# Antibody substitutions against a Weaselvirus minor tail protein

Target, the Weaselvirus minor tail protein or a domain of it: MRNEPFIGERFPVSEFTQSDIGAYIRFPWKSKEGQLHLIVTGELRQISYNSSEVHLNLVGISHEYGDLEEFTFPSGFEVEIVDPKEPGLI

Starting antibody Fv: VH: QVQLQESGPGLVKPSETLSLTCTVSGGSISDRNVQWGWIRQPPGKGLEWIGSIYVDVVDFYNPSLKSRVTISVDTSKNQFSLKMNSMTAADTAVYYCARLSFAKGPSRRKGYGHYFDYWGQGTLVTVSS VL: QSALTQPPSVSGAPGQRVAISCTGSSANIGRYSAVHWYQQLPRTAPKLLIYGNSKRPSGVPDRFSGSQSGTSASLVITGLQPEDEADYFCQSYDSSSESEVFGTGTKVTVL

A model of the two together, with the target as the first chain:
Amino acid sequence: MRNEPFIGERFPVSEFTQSDIGAYIRFPWKSKEGQLHLIVTGELRQISYNSSEVHLNLVGISHEYGDLEEFTFPSGFEVEIVDPKEPGLI
Amino acid sequence: QVQLQESGPGLVKPSETLSLTCTVSGGSISDRNVQWGWIRQPPGKGLEWIGSIYVDVVDFYNPSLKSRVTISVDTSKNQFSLKMNSMTAADTAVYYCARLSFAKGPSRRKGYGHYFDYWGQGTLVTVSS
Amino acid sequence: QSALTQPPSVSGAPGQRVAISCTGSSANIGRYSAVHWYQQLPRTAPKLLIYGNSKRPSGVPDRFSGSQSGTSASLVITGLQPEDEADYFCQSYDSSSESEVFGTGTKVTVL
């Protein structure tokens, strides 16, 4: 199981590596207009970096084939690693 | 190099709204690698985190205060602000603004965290009729 | 009820060693979050003293050191000086309350 040692813990996005592809992550987010407070949960499919940002591309939970959604994070941003079988994902 | 300074009223009446502003100099408030936050300290007591914000990304609030607190940013003035509704005498405290930076751990599994590396001087807010 | 508990006070003579404990739980020390320490001189703002369990920012003397073990952390001051008389606070992230939390604080008295 991917990322089993980290399940239920906060994890900095800047520390993800190729071995973390397939991890399920959860994090708070604000919509583009800043009016909606979201809780995002998704499966990690792509990671890219620059000196100040981390780009994660996610797919929805239970999607076999889905369009990637990109989220751009500050390097110190922390996400929760979650069990994909967790009932009632928040 | 980075300096923070609180400004705002020192006296607020019960049930009214507190508004404080923090002016940042010697650095940009738009730095995406830091957060900007508010902490308070009742006289003679300990420190309580109120909330913090990654500009244009997300804001975080102490759940015990979340229903009445908003942090906002004015990038054109290099300032961020605290608004706290429904003030009571229990809210009397010195209010600090601060910058939060991220500490990388010694390994992937542990030792991470955000810490407050620059603080304003603090401003006493008294809630009294 | 505080998530991070510190002794209310410690004291030592000039030149001696004092240690300040910060006691938490797996929700806030040792599993995920690092511990950070702040010095608050009388009537001043807190100042960062130690971050990431043991790192010193520029300008902090090497007589200050931090460590973490289990669900506890410790700040040690060696060569205690009169100007070290202050309040000291630990801080970490507490996952159960989803908050940055500060310890109860410790007053250091130089005898």

Numbering is sequential along each chain. H: and L: mark the antibody's heavy and light chains, and unprefixed residues belong to the target. All structures and binding effects here are computed, not measured.

CDR-H2 covers P28, W29, K30, P74 and F77. CDR-H3 reaches from the G76 loop across E78 and P12 to the helical F6, E15 and D20. CDR-H1 meets S52, E53 and S75, while the light chain meets strand residues E9, R10 and E78.

## 1. Y to L at position L:32

L:Y32 packs against R10 and E78, hydrogen-bonding to the latter. The substitution probably makes no difference to binding. Leucine settles against F6 and E9 instead, which may offset the lost contacts. The starting design remains the running best.

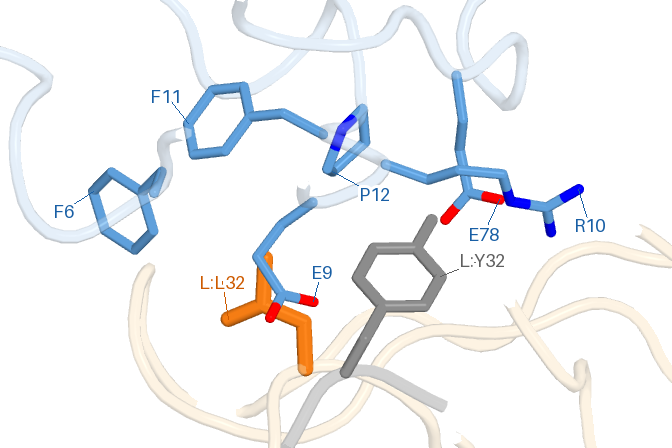
Y to L at position L:32 near F6, E9, R10 and E78, with the old side chain gray, the new one orange and target residues blue. Throughout, dashed lines are the polar contacts of just the one model drawn; the text follows the consensus of the predictions, so the two can differ.

## 2. H to Y at position H:114

H:H114 hydrogen-bonds to the G76 backbone and rests on E78. The call for this mutant is that predicted binding is sharply down. No reliable bound arrangement emerges, perhaps because the larger ring cannot fit beside the loop. Histidine stays.

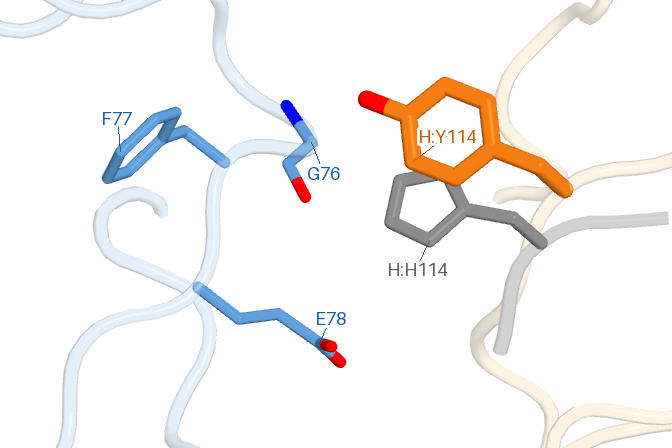
H to Y at position H:114, with G76, F77 and E78.

## 3. N to F at position H:33, F to Y at position H:102, Y to F at position L:32

H:N33 touches S52 and hydrogen-bonds to S75, H:F102 lies on P12, G76 and E78, and L:Y32 contacts R10 and E78. Applied to the running best, these substitutions strongly disfavor modeled binding and are dropped. The placement becomes uncertain. Lost hydrogen bonds or added bulk could be responsible, but no substitution is isolated.

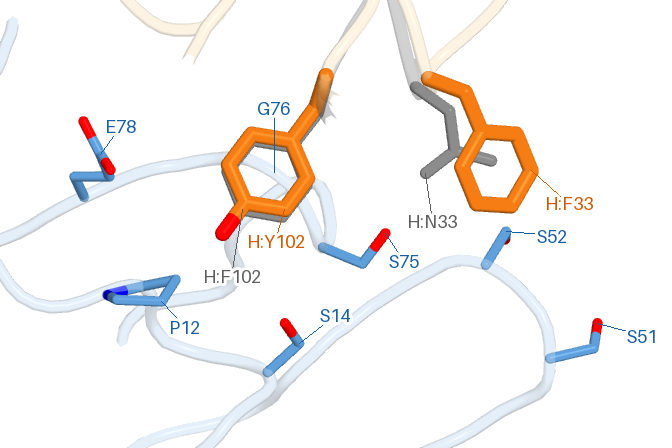
F to Y at position H:102 and N to F at position H:33, with P12, S52, S75 and E78.

## 4. R to K at position L:31

L:R31 forms a salt bridge with E9. Against the running best, the computed outcome is flat for binding. Lysine preserves the bridge and packs on E9, suggesting that either positive side chain serves. Arginine is retained.

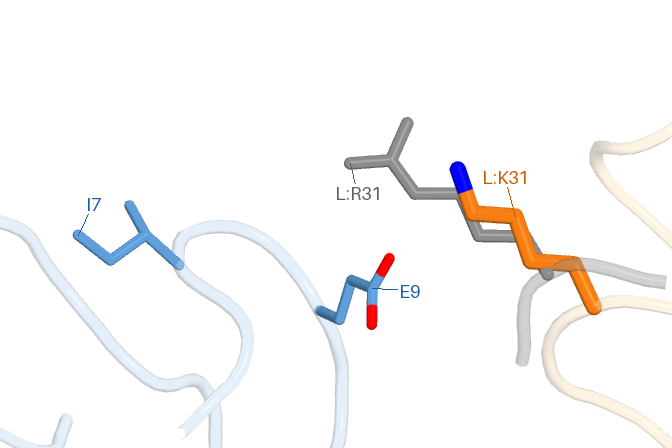
R to K at position L:31, with I7 and E9.

## 5. V to A at position H:58

H:V58 sits against P28, W29 and F77. Set against the running best, the mutant is predicted to bind better and replaces it. Alanine keeps P28 and F77 but releases W29, and the H:N33 hydrogen bond to S75 disappears. These losses do not explain the gain, though a smaller side chain may seat CDR-H2 more comfortably.

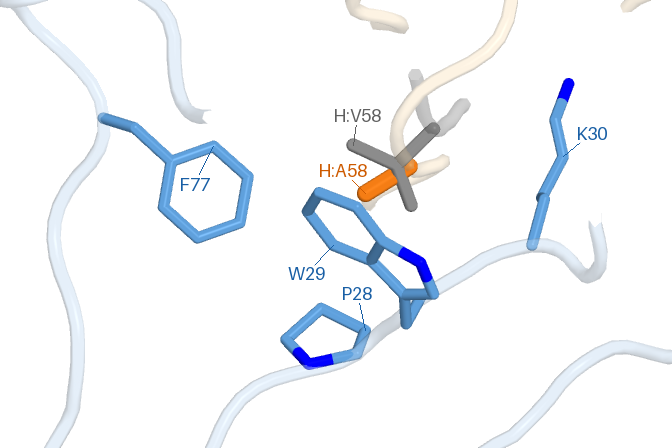
V to A at position H:58, with P28, W29 and F77.

## 6. Y to H at position H:54, D to G at position H:56, Y to E at position L:32

H:Y54 packs on P74 and F77 and hydrogen-bonds to the G76 and F77 backbone. H:D56 grazes K30, and L:Y32 now lies against F6 and E9. Modeling suggests that this combination greatly loosens binding, so it is discarded. No dependable complex results. A smaller ring, a more flexible loop and a negative charge near E9 are all possible causes.

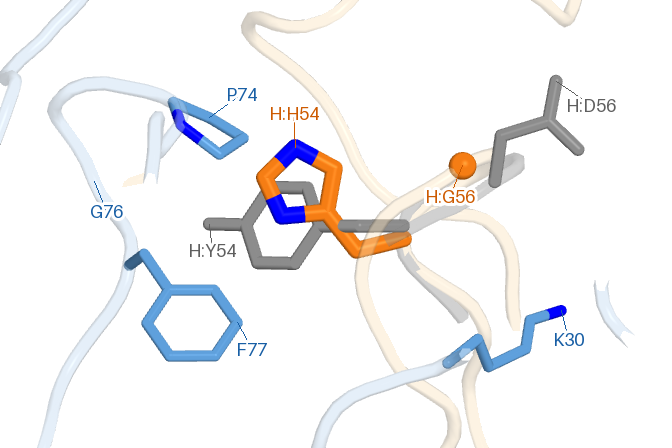
Y to H at position H:54 and D to G at position H:56, overlaid on the earlier pose with K30, P74, G76 and F77.

## 7. F to Q at position H:102, H to Y at position H:114, Y to Q at position L:93

H:F102 contacts P12 and G76, H:H114 contacts G76 and E78, and L:Y93 packs on and hydrogen-bonds to R10. Together, the substitutions probably impair binding severely, and none is kept. The antibody has no convincing placement. Tyrosine at H:114 was damaging alone and may suffice here, leaving the glutamines' effects unknown.

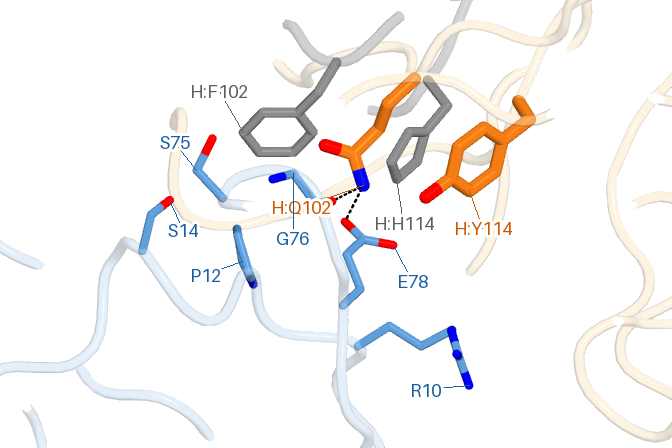
F to Q at position H:102 and H to Y at position H:114, with P12, G76 and E78.

## 8. R to W at position H:109, H to L at position H:114, R to K at position L:31

H:R109 touches N3 and F6, H:H114 bonds to the G76 backbone, and L:R31 pairs with E9. Predicted binding is far down, and the running best stands. The bound geometry is unresolved. Since lysine was neutral earlier, suspicion falls on the bulky tryptophan or on leucine, whose side chain cannot hydrogen-bond.

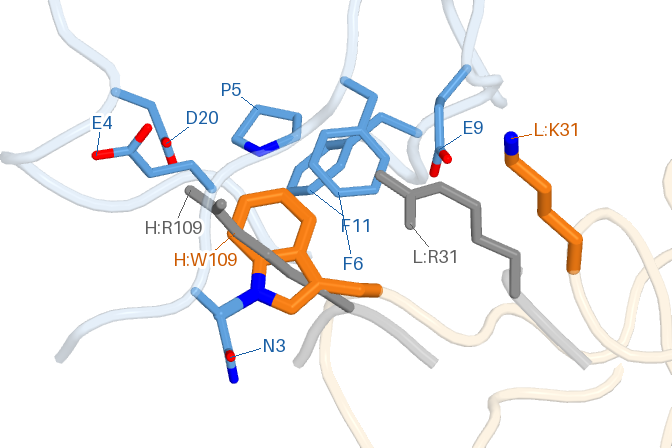
R to W at position H:109 and R to K at position L:31, with N3, F6 and E9.

## 9. Y to H at position H:112

H:Y112 rests on P12 and E15. Applied to the running best, the substitution favors computed binding and is carried forward. Histidine keeps only P12, but H:R108 now packs on E15, H:H114 hydrogen-bonds to E78, and L:Y32 reaches P12. The smaller ring may let its neighbors approach the target more closely.

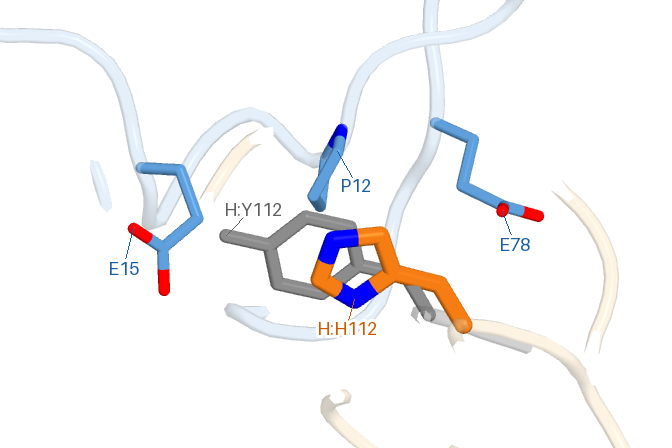
Y to H at position H:112, with P12, E15 and E78.

## 10. F to H at position H:102, R to E at position H:109, Y to I at position L:32

H:F102 covers P12, G76 and E78, while H:R109 touches F6. L:Y32 packs on R10, P12 and E78 and hydrogen-bonds to E78. The computed outcome is positive for binding, and this mutant becomes the running best.

H:H102 leaves P12 and hydrogen-bonds to E78, as H:H114 stops doing so. H:E109 still touches F6, and L:I32 packs on F6, E9 and F11. Elsewhere, L:R31 gains a hydrogen bond to the P5 backbone, H:R108 leaves F11, and L:E98 comes close to the like-charged E80. A polar ring beside E78 and an aliphatic group beside the phenylalanines both make chemical sense, but credit cannot be apportioned.

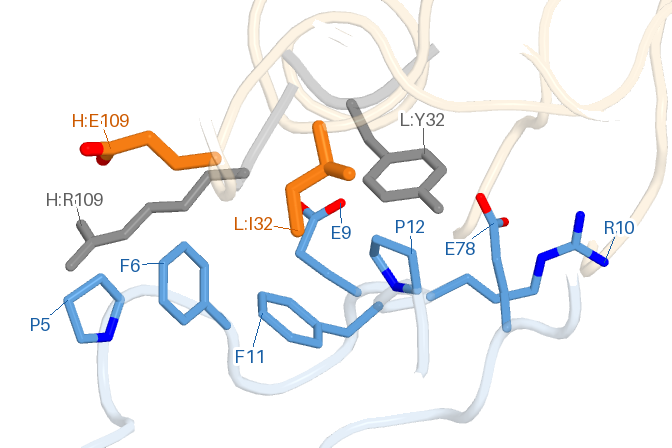
Y to I at position L:32 and R to E at position H:109, with F6, E9, F11 and E78.

## 11. R to K at position L:31

L:R31 now bonds to the P5 backbone as well as packing and pairing with E9. The mutant's predicted binding is indistinguishable from that of the running best. Lysine keeps E9 but loses P5, so that backbone bond appears to add little. Arginine stays.

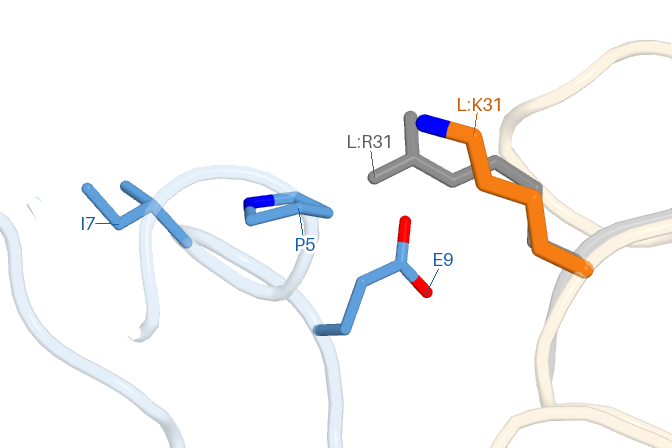
R to K at position L:31, with P5 and E9.

## 12. H to N at position H:114

H:H114 packs on E78 and bonds to the G76 backbone. The modeled complex suggests that asparagine leaves binding unchanged, and it is not adopted. It only brushes E78, while H:H102 takes over the bond to G76. That compensation, with asparagine's small size, may explain why it is tolerated where tyrosine was not.

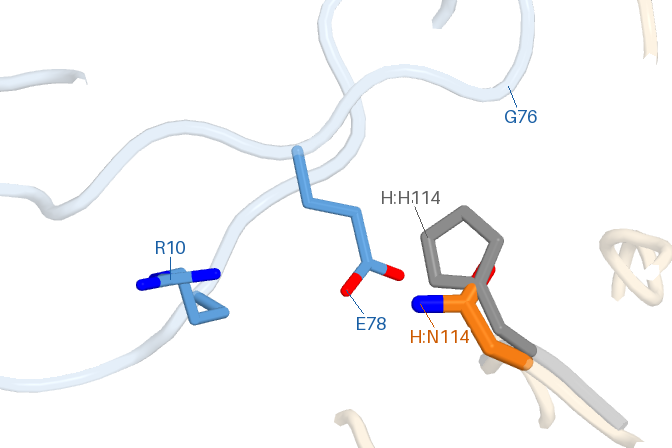
H to N at position H:114, with G76 and E78.

## 13. D to V at position H:56

H:D56 makes only marginal contact with K30. The substitution probably impairs binding and is set aside. Valine is equally peripheral, but L:I32 loses F6 and F11, L:R31 shifts its packing from E9 to F6, and H:R108 regains F11. Local contacts offer no explanation, although aspartate may support the loop's shape or attract K30 from a distance.

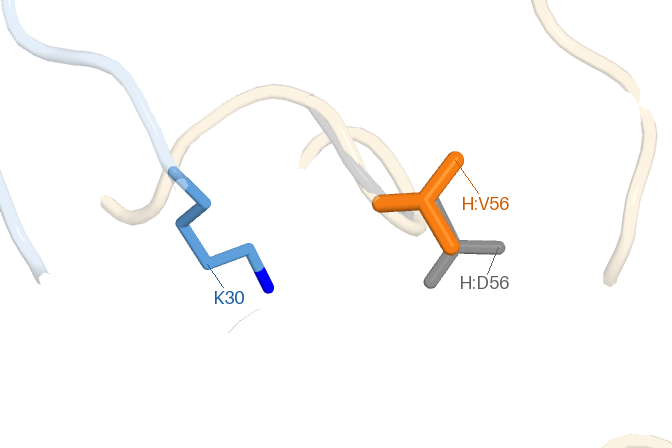
D to V at position H:56, with K30.

## 14. N to Y at position H:33, D to S at position H:59, Y to K at position L:93

H:N33 lightly touches S52 and S75, H:D59 forms a salt bridge with K30, and L:Y93 packs on R10. Predicted binding is steeply down, so the running best is unchanged. H:Y33 packs on S52, and L:K93 keeps R10 while pairing with E78, but H:S59 leaves K30 and merely skims P28. Losing the K30 bridge is a plausible, unisolated cause, as is placing lysine beside the positive R10.

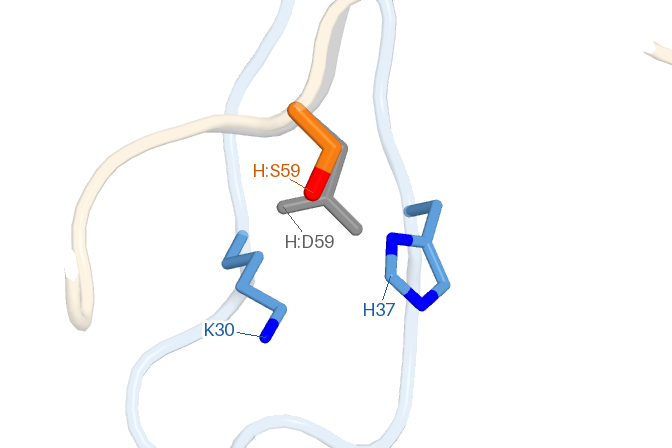
D to S at position H:59, with K30 and H37.

## 15. Y to F at position H:54, D to T at position H:59, E to D at position L:100

H:Y54 packs on P74 and F77 and bonds to the G76 backbone, H:D59 pairs with K30, and L:E100 has no stable target contact. Applied together, these substitutions heavily disfavor modeled binding and are not kept. No trustworthy complex is obtained. Removing the tyrosine hydroxyl, the charge facing K30, or both may undo the grip of CDR-H2.

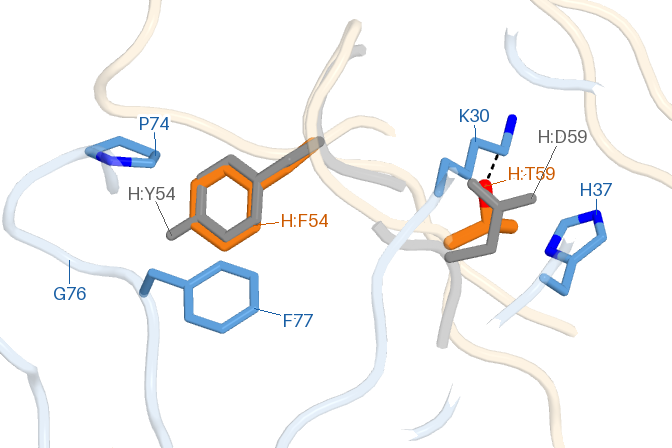
Y to F at position H:54 and D to T at position H:59, with K30, P74, G76 and F77.

## What the predictions favor

The best design overall is mutant 10, which carries H:A58, H:H102, H:E109, H:H112 and L:I32. It is predicted to bind far better than the start, with a confidently modeled interface.

Its sequence: VH: QVQLQESGPGLVKPSETLSLTCTVSGGSISDRNVQWGWIRQPPGKGLEWIGSIYVDVADFYNPSLKSRVTISVDTSKNQFSLKMNSMTAADTAVYYCARLSHAKGPSREKGHGHYFDYWGQGTLVTVSS VL: QSALTQPPSVSGAPGQRVAISCTGSSANIGRISAVHWYQQLPRTAPKLLIYGNSKRPSGVPDRFSGSQSGTSASLVITGLQPEDEADYFCQSYDSSSESEVFGTGTKVTVL

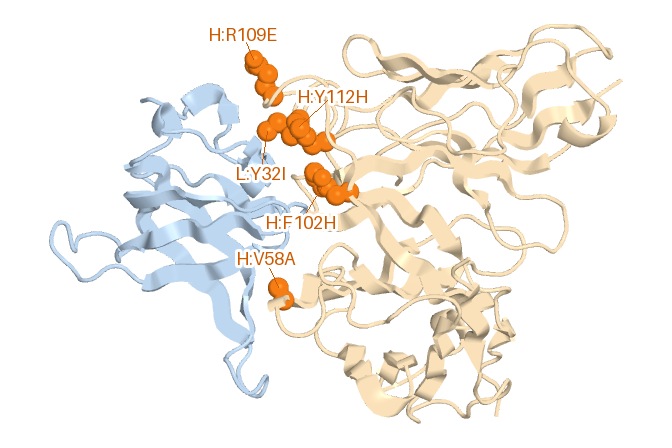
The final complex, with the target pale blue, the binder pale orange and side chains that differ from the start as orange spheres.

The predictions favor hydrophobic packing on P28, W29, P74 and F77 from H:Y54, H:V57 and H:F60, with a small residue at H:58. Beside G76 and E78, they favor compact polar side chains: histidine at H:102 and histidine or asparagine at H:114. Histidine is preferred to tyrosine at H:112, over P12. An aliphatic residue at L:32 suits the F6 region, although its separate benefit is unproven.

Complementary charges surround these contacts. H:D59 meets K30, H:R32 meets E53, H:K104 meets E15, H:R108 meets D20, and either arginine or lysine at L:31 meets E9.

The predictions argue against tyrosine at H:114 and valine at H:56. Replacing H:Y54 or H:D59, or putting an aromatic residue at H:33, also looks risky, though that evidence comes only from combined substitutions.